# Nanobody mutations at the surface of a phosphoribosyl-ATP pyrophosphatase

The target is phosphoribosyl-ATP pyrophosphatase from Pyrodictiaceae, an enzyme of histidine biosynthesis. The sequence used may represent one domain of the protein.

Target sequence: MSTTLGFLDHLYKVVLDRIKNPRPGSYTATIAKQGLPFAVKKVLEESGELGIELLVGSRQRVVEEAADLLYHLLVALALKGVDVKDVAKELVKRHESRTR

Starting nanobody (VHH) sequence: EVQLVESGGGLVQPGGSLTLSCAASGFTFSSVSMAWYRQAPGKKRELVAGIDSEGDTRYMDSVKGRFTISRDNAKNSVYLQMNSLRAEDTAVYYCATKVPIGFGTERVWGQGTLVTVSS

In silico complex, binder last:
Amino acid sequence: MSTTLGFLDHLYKVVLDRIKNPRPGSYTATIAKQGLPFAVKKVLEESGELGIELLVGSRQRVVEEAADLLYHLLVALALKGVDVKDVAKELVKRHESRTR
Amino acid sequence: EVQLVESGGGLVQPGGSLTLSCAASGFTFSSVSMAWYRQAPGKKRELVAGIDSEGDTRYMDSVKGRFTISRDNAKNSVYLQMNSLRAEDTAVYYCATKVPIGFGTERVWGQGTLVTVSS
Repeated sequence: MSTTLGFLDHLYKVVLDRIKNPRPGSYTATIAKQGLPFAVKKVLEESGELGIELLVGSRQRVVEEAADLLYHLLVALALKGVDVKDVAKELVKRHESRTR
Repeated sequence: EVQLVESGGGLVQPGGSLTLSCAASGFTFSSVSMAWYRQAPGKKRELVAGIDSEGDTRYMDSVKGRFTISRDNAKNSVYLQMNSLRAEDTAVYYCATKVPIGFGTERVWGQGTLVTVSS
């Protein structure tokens, strides 16, 4: 399995599938059942925890909290109907505008 | 079942010492970070000390030099040695961790142990 950022595109597709086809025991489906406000709460909480680890934590702690944040961000984006690829396209657009 | 059970709280005079213990079960203890939090009456729960799976530690500023966090992976336990205790250290102390669930983690708390510093 890839350990690159390309995995995030795959994870987004898994997240989307679990939202559309909920299964018992799926954490993603549980978040989706609670809805977008709950997913947003998780994003804000994990963002704050990552901030603490960036300031005073170890590299390993930062990696763990960044993974938590990225996962919950993908869930929130999926619930809003925003593809992670469109986020990447926006960053590419900004980069290309700056190099002009 | 994931459980964290704190012990060692009690009443102590200012300048005294206590050792808090937290016994963990239901997850791979050696692979996660552990932390102590505290909550004083009317205040938000705050991080006191943390220790990651590699043994690296961190402390809030007000306890540096007085408190020491440690872990014993063979006993699935984390400890907080509290020295030079002050009245402002009075709080319920909670052991905490994050355990994997699916692609995310879930924060798990113990039930807490009360520390009262009073003359």

The site is mostly helical. On the target, it includes an acidic cluster (Glu46, Glu49, Glu65, Asp68), an aromatic and aliphatic patch (Leu11, Val14, Tyr27, Tyr71) and a mixed stretch from Ile52 to Arg61. Numbering is sequential along each chain and follows no antibody scheme.

All structures and outcomes described here are model predictions, unverified by experiment. Each design is built from, and compared with, the best design so far, initially the starting nanobody.

## Ser53Pro + Glu54Leu + Gly104Ile

Our model estimates that Ser53Pro + Glu54Leu + Gly104Ile diminishes binding. In the starting binder, CDR2 residue Ser53 hydrogen-bonds to target Gln60, against which binder Glu54 also rests, while Gly104 in CDR3 grazes target Asp68 and Tyr71. The variant cannot be placed reliably. Proline removes a hydroxyl and isoleucine adds bulk, but the mutations' effects cannot be separated.

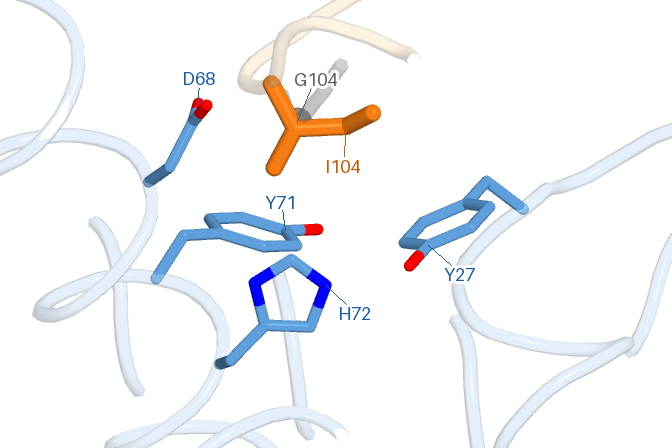
Gly104Ile is shown with the old side chain in gray, the new one in orange and target Tyr27, Asp68, Tyr71 and His72 in blue. Here and below, any dashes link polar atoms that lie close in one sampled model; some don't hold up in repeat predictions, and the text doesn't count them.

## Ile101Asp

The predicted binding outlook for Ile101Asp is negative. Binder Ile101, in CDR3, lies against target Tyr27, whereas the variant has no dependable pose. A short, charged side chain is probably a poor partner for that ring.

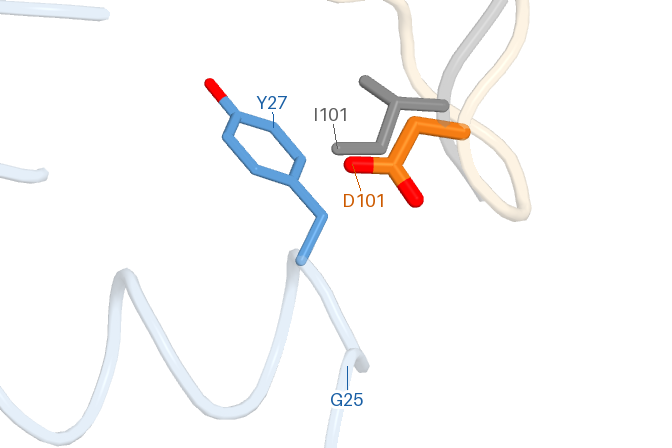
Ile101Asp is shown with target Gly25 and Tyr27.

## Ile101Tyr

With Ile101Tyr, binding drops, per the model. An aromatic ring could in principle replace the isoleucine's contact with target Tyr27, but no convincing complex emerges. Shape may therefore matter here as well as nonpolar surface.

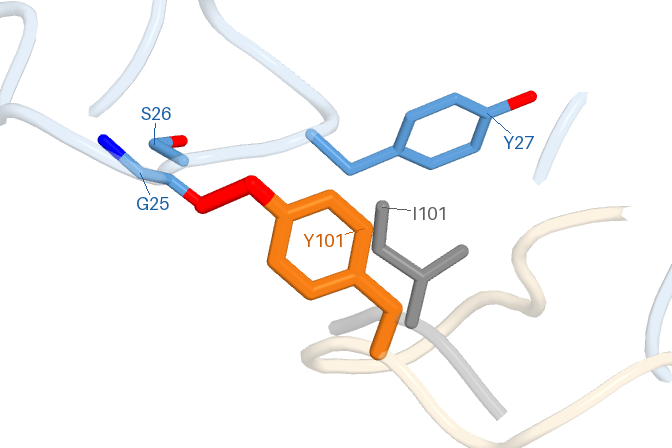
Ile101Tyr is shown with target Gly25, Ser26 and Tyr27.

## Thr105Tyr

Our model estimates that Thr105Tyr boosts binding. Binder Thr105, in CDR3, engages target Asp68 through packing and through backbone and side-chain hydrogen bonds. The longer tyrosine instead hydrogen-bonds to target Lys42 and Glu46 and lies against target Glu46, Asp68 and His72, a wider reach that plausibly explains the gain. Elsewhere, binder Arg58 settles against target Glu53, Val56 and Gly57, while binder Ile101 loosens from target Tyr27. This becomes the best design so far.

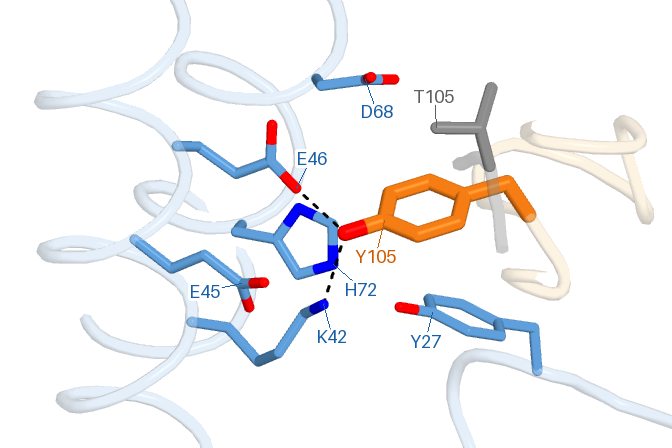
Thr105Tyr is shown with target Lys42, Glu46, Asp68 and His72.

## Gly104Ala with Tyr105 present

For Gly104Ala, the modelled binding outlook is negative. Binder Gly104 only brushes target Tyr27 and Tyr71, yet adding a methyl group leaves the pose uncertain. This version of the loop may need glycine's small size or backbone freedom.

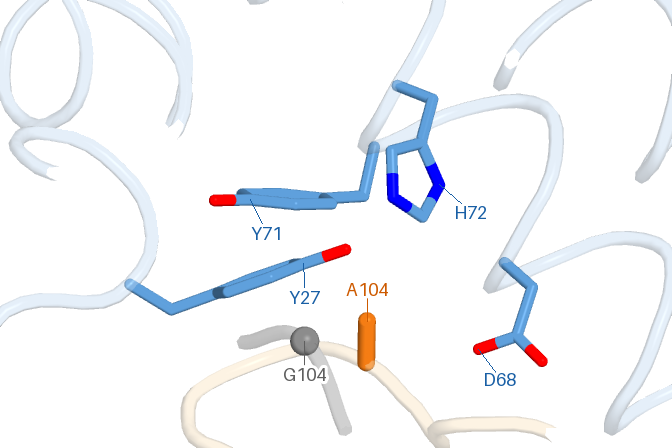
Gly104Ala is shown with target Tyr27, Asp68, Tyr71 and His72.

## Phe103Ile

With Phe103Ile, predicted binding drops. Binder Phe103, in CDR3, covers target Phe7, Leu11 and Tyr71. Isoleucine retains the contacts with target Leu11 and Tyr71 but loses Phe7, suggesting that a broad ring spans this hydrophobic patch better.

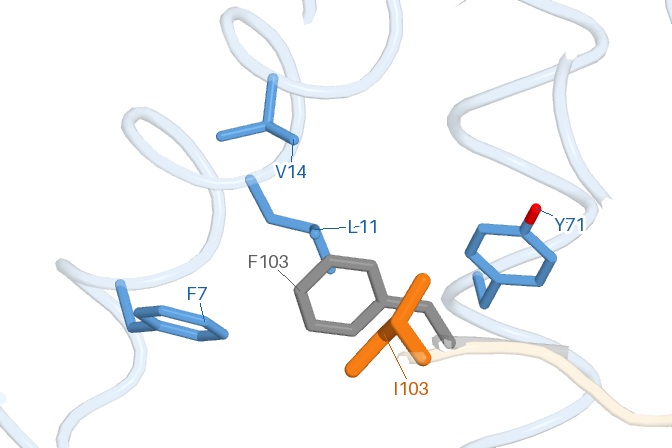
Phe103Ile is shown with target Phe7, Leu11, Val14 and Tyr71.

## Ile101Val + Gly104Phe + Tyr105Arg

Our model estimates that Ile101Val + Gly104Phe + Tyr105Arg weakens binding. Binder Ile101 and Gly104 make only glancing contacts beforehand, whereas binder Tyr105 hydrogen-bonds to target Lys42 and Glu46. The variant's placement is unresolved, and both the lost tyrosine and the added bulk beside it could contribute.

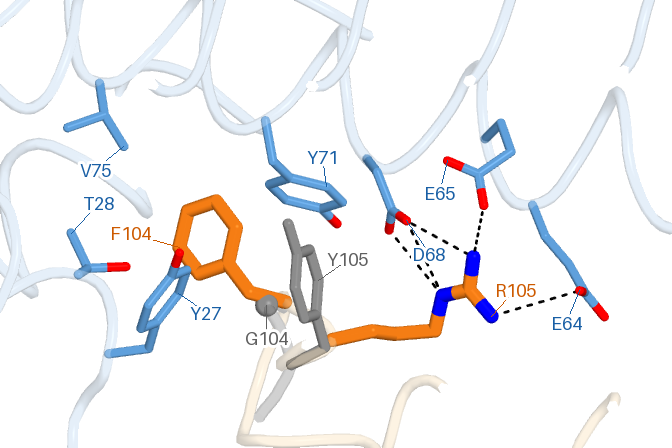
Tyr105Arg and Gly104Phe are shown with target Tyr27, Glu64, Glu65, Asp68 and Tyr71.

## Ser53Arg + Gly104Ile + Tyr105Arg

The computed binding outlook for Ser53Arg + Gly104Ile + Tyr105Arg is negative. The mutations replace the hydrogen-bond partners of target Gln60, Lys42 and Glu46 and enlarge binder position 104. No reliable pose results, so added positive charge appears insufficient to offset these changes, despite the acidic site.

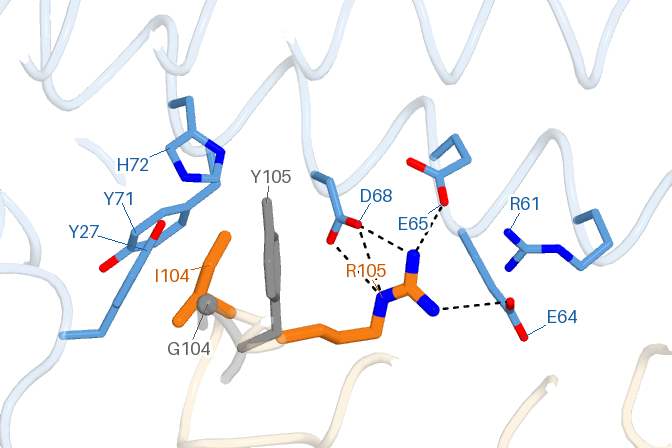
Tyr105Arg and Gly104Ile are shown with target Tyr27, Glu65, Asp68 and Tyr71.

## Gly104Glu

With Gly104Glu, binding drops sharply, per the model. The glycine's light touch on target Tyr27 and Tyr71 gives way to an ill-defined complex. Glutamate may crowd these rings while bringing negative charge to an already acidic surface.

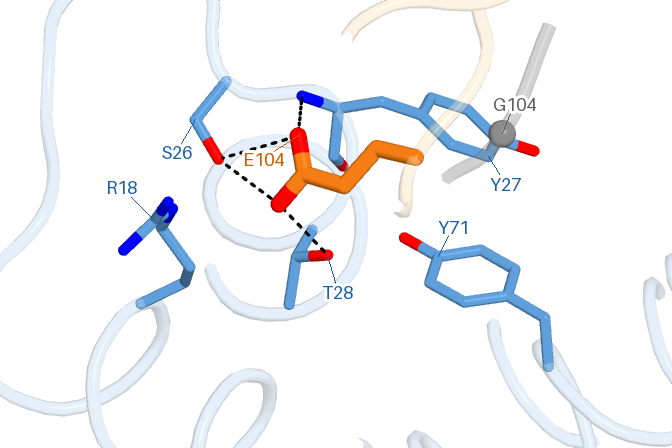
Gly104Glu is shown with target Arg18, Tyr27 and Tyr71.

## Lys98Asn

Our model estimates that Lys98Asn greatly diminishes binding. Binder Lys98, in CDR3, forms salt bridges with target Glu46, Glu49, Glu65 and Asp68. The shorter, neutral asparagine cannot form such bridges, and the variant is not docked with confidence. The lysine thus appears to be an electrostatic anchor.

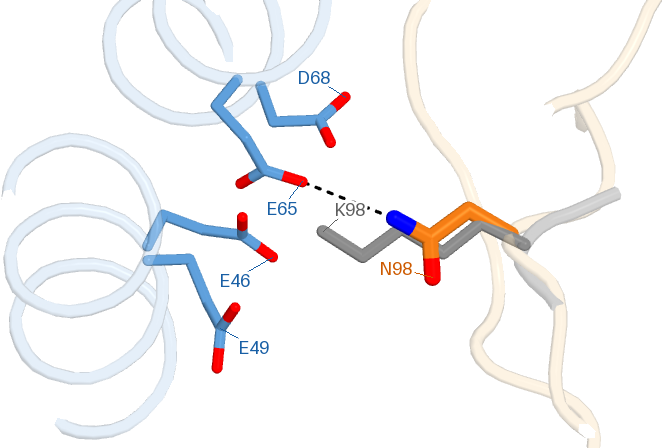
Lys98Asn is shown with target Glu46, Glu49, Glu65 and Asp68.

## Gly104Phe

The predicted binding outlook for Gly104Phe is strongly negative. Although binder Gly104 borders target Tyr27 and Tyr71, supplying an aromatic partner yields no trustworthy pose. Since glutamate also fares badly, bulk or lost flexibility is a likelier shared cause than charge.

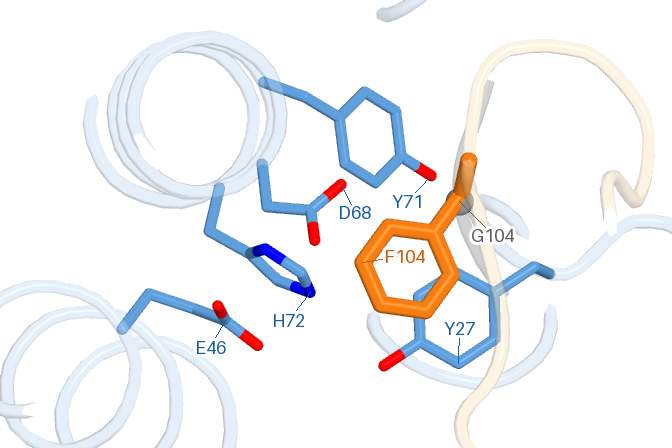
Gly104Phe is shown with target Tyr27, Asp68, Tyr71 and His72.

## Ser33Gln + Ser53Lys + Gly104Asp

With Ser33Gln + Ser53Lys + Gly104Asp, modelled binding falls steeply. Binder Ser33, in CDR1, sits against target Arg61 and hydrogen-bonds to target Glu64, while binder Ser53 bonds to target Gln60. The new contacts are uncertain. Longer side chains may disrupt these close interactions, and aspartate may be unwelcome beside the target's tyrosines, but no single cause is isolated.

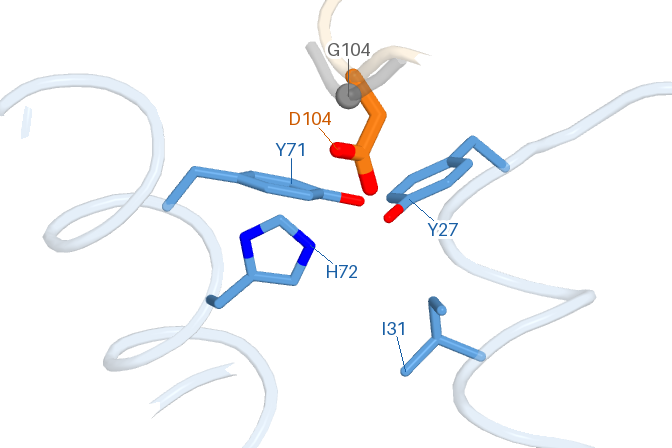
Gly104Asp, with the variant laid onto the earlier design's pose, is shown with target Tyr27, Ile31, Tyr71 and His72.

## Ser53Thr + Arg58Gly + Tyr105Thr

Our model estimates that Ser53Thr + Arg58Gly + Tyr105Thr boosts binding. Binder Thr53 keeps the hydrogen bond to target Gln60, and the restored Thr105 trades the tyrosine's wider contacts for a hydrogen bond and packing with target Asp68. In CDR2, removing Arg58 sacrifices its packing and its salt bridge to target Glu53, leaving a glycine that skims target Val56, but also takes a positive charge away from target Arg61.

Elsewhere, binder framework residue Leu47 meets target Ile52, and binder Ile101 regains target Tyr27. Binder Asp52 loses its packing against target Arg61, which binder Arg107 now approaches. Relief of crowding or repulsion at binder position 58 may allow a better fit, although no mutation can be credited alone. This becomes the best design so far.

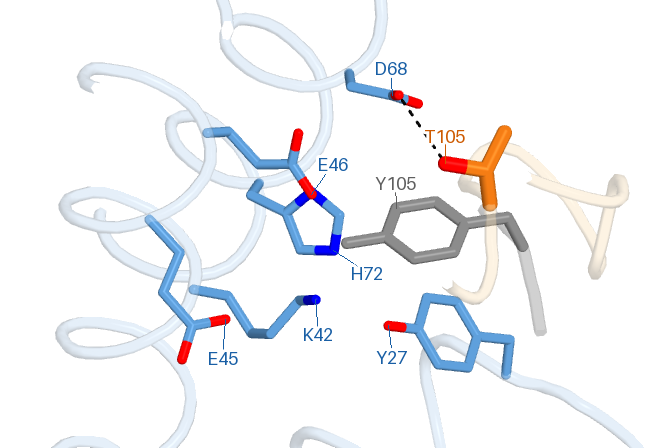
Tyr105Thr is shown with target Lys42, Glu46, Asp68 and His72.

## Thr53His

For Thr53His, the computed binding outlook is negative. Histidine still touches target Gln60 but loses the threonine's hydrogen bond. A small hydroxyl side chain seems better placed to pair with that amide.

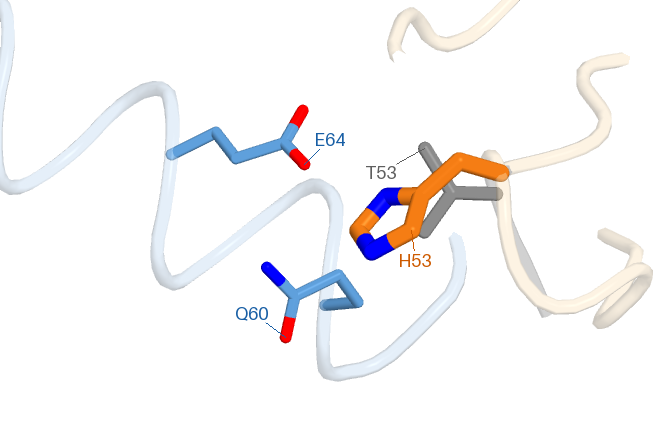
Thr53His is shown with target Gln60 and Glu64.

## Lys98Arg with Gly104 present

With Lys98Arg, binding drops, per the model. Arginine preserves the salt bridges to target Glu46, Glu65 and Asp68, but loses target Glu49 and comes near the positive target Arg61. The larger guanidinium group probably fits the acidic cluster less well than lysine's compact amine.

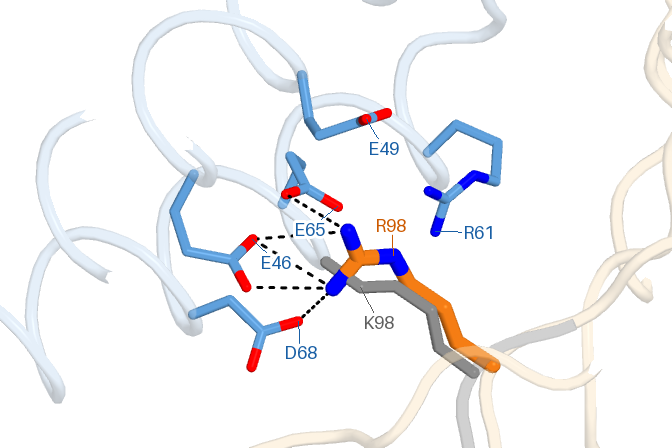
Lys98Arg is shown with target Glu46, Glu49, Arg61, Glu65 and Asp68.

## Ile101Gly

Our model estimates that Ile101Gly diminishes binding. Packing against target Tyr27 dwindles to a marginal contact. Together with the aspartate and tyrosine results, this suggests a preference for a medium-sized aliphatic side chain.

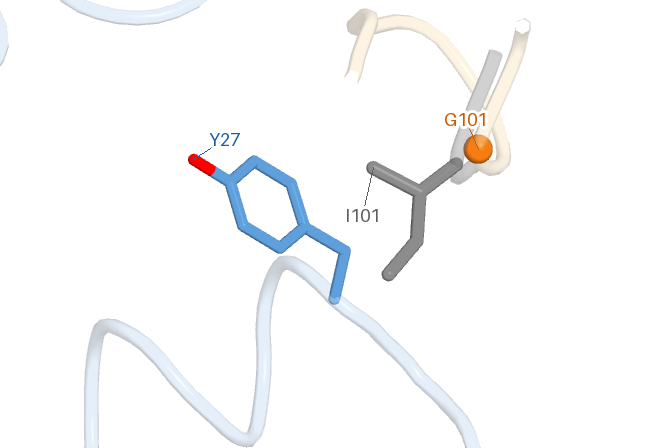
Ile101Gly is shown with target Tyr27.

## Gly104Ala with Thr105 present

The predicted binding outlook for Gly104Ala is positive. Where glycine only grazes target Tyr27 and Tyr71, alanine nestles against both rings. This apparently outweighs losing the hydrogen bond from binder Ser33 to target Glu64 and the packing of binder Thr105 against target Asp68.

The same mutation is unfavorable in the earlier Tyr105 design. A smaller neighbor may leave room for the methyl group, although binder positions 53 and 58 also differ. The alanine variant becomes the best design so far.

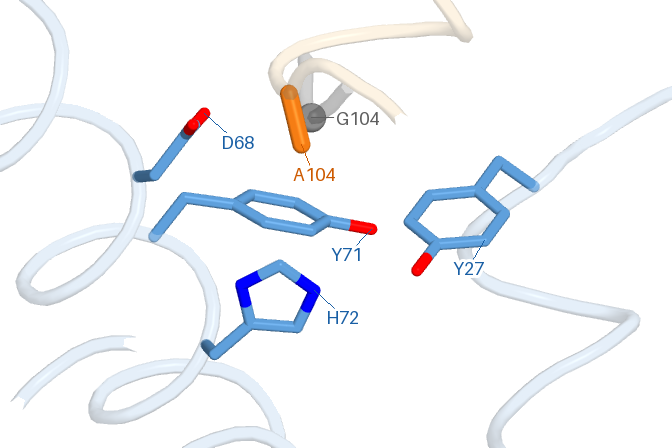
Gly104Ala is shown with target Tyr27, Asp68, Tyr71 and His72.

## Lys98Arg with Ala104 present

With Lys98Arg, predicted binding drops in this background too. Lysine bridges target Glu46, Glu65 and Asp68, whereas arginine pairs with target Glu53, Glu64 and Glu65, close to target Arg61. New interactions link binder Ser33 to target Glu64, the binder Met34 backbone to target Arg61, and binder Arg107 to target Glu65. They seemingly fail to compensate for the displaced charge.

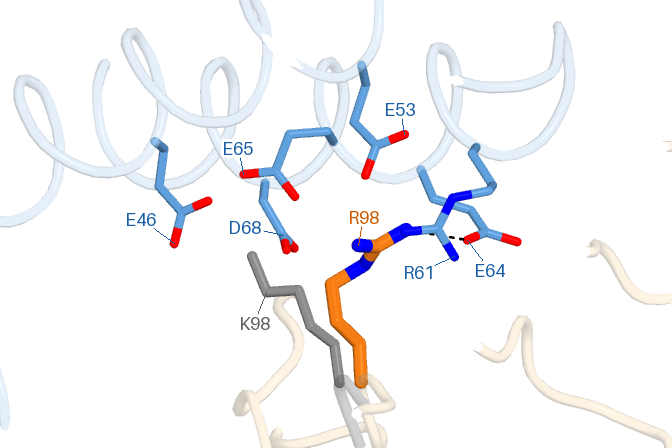
Lys98Arg is shown with target Glu46, Glu53, Arg61, Glu64, Glu65 and Asp68.

## Gly102Tyr

Our model estimates that Gly102Tyr greatly diminishes binding. Binder Gly102, in CDR3, lightly touches target Tyr27, and tyrosine merely skims target Gly25, Ser26 and Tyr27. Binder Ser33 and Thr105 even recover their lost interactions, so the contacts do not explain the decline. The loop may depend on a backbone conformation that favors glycine.

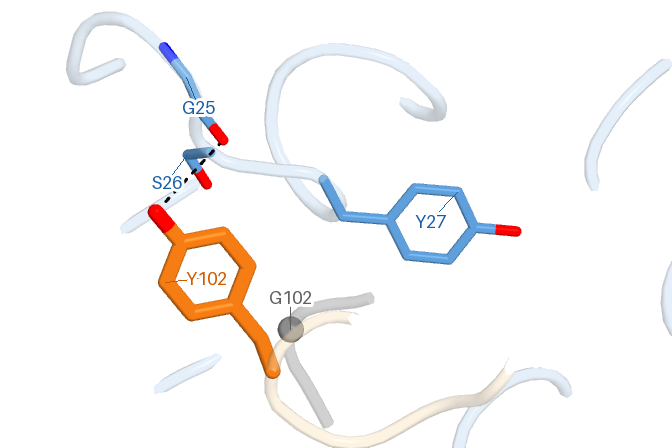
Gly102Tyr is shown with target Gly25, Ser26 and Tyr27.

## Final design: Ser53Thr + Arg58Gly + Gly104Ala

The best design overall carries Ser53Thr + Arg58Gly + Gly104Ala, with binder position 105 back at its original threonine. It is predicted to bind far better than the starting nanobody, and its interface is modelled with moderate confidence.

Final sequence: EVQLVESGGGLVQPGGSLTLSCAASGFTFSSVSMAWYRQAPGKKRELVAGIDTEGDTGYMDSVKGRFTISRDNAKNSVYLQMNSLRAEDTAVYYCATKVPIGFATERVWGQGTLVTVSS

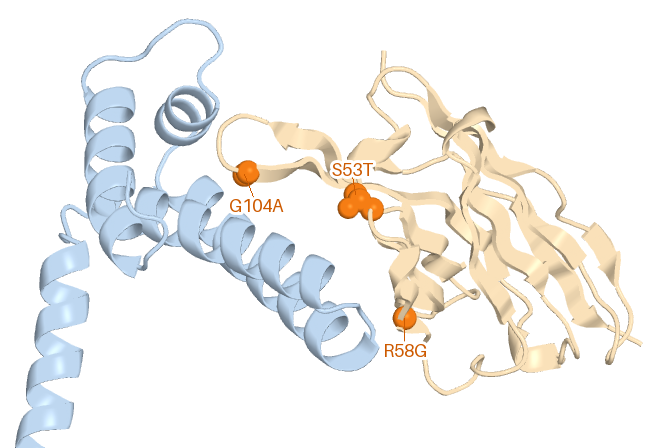
The final complex is shown with the target in pale blue, the binder in pale orange and side chains that differ from the start as orange spheres.

## What this target wants from a binder

The predictions favor a CDR3 that serves both the acidic cluster and the hydrophobic patch. Binder Lys98 bridges target Glu46, Glu65 and Asp68, supported by binder Thr105 hydrogen-bonding to target Asp68 and binder Arg107 pairing with target Glu49. An aliphatic Ile101 and an aromatic Phe103 on the binder together cover target Tyr27, Leu11, Val14 and Tyr71. Binder position 104 should stay small, with alanine preferred in the final background and glycine in the Tyr105 design.

Outside CDR3, the predictions favor a small hydroxyl side chain at binder position 53, facing target Gln60. The best design also sets binder Ser33 against target Arg61, bonds binder Asp52 to target Ser58, and combines binder Gly58 with framework Leu47 resting on target Ile52 and Val56.

In the binder, the model disfavors replacing Lys98, even with arginine, and introducing large or acidic residues at 104. It also disfavors histidine at 53, aspartate, tyrosine or glycine at 101, tyrosine at 102 and isoleucine at 103.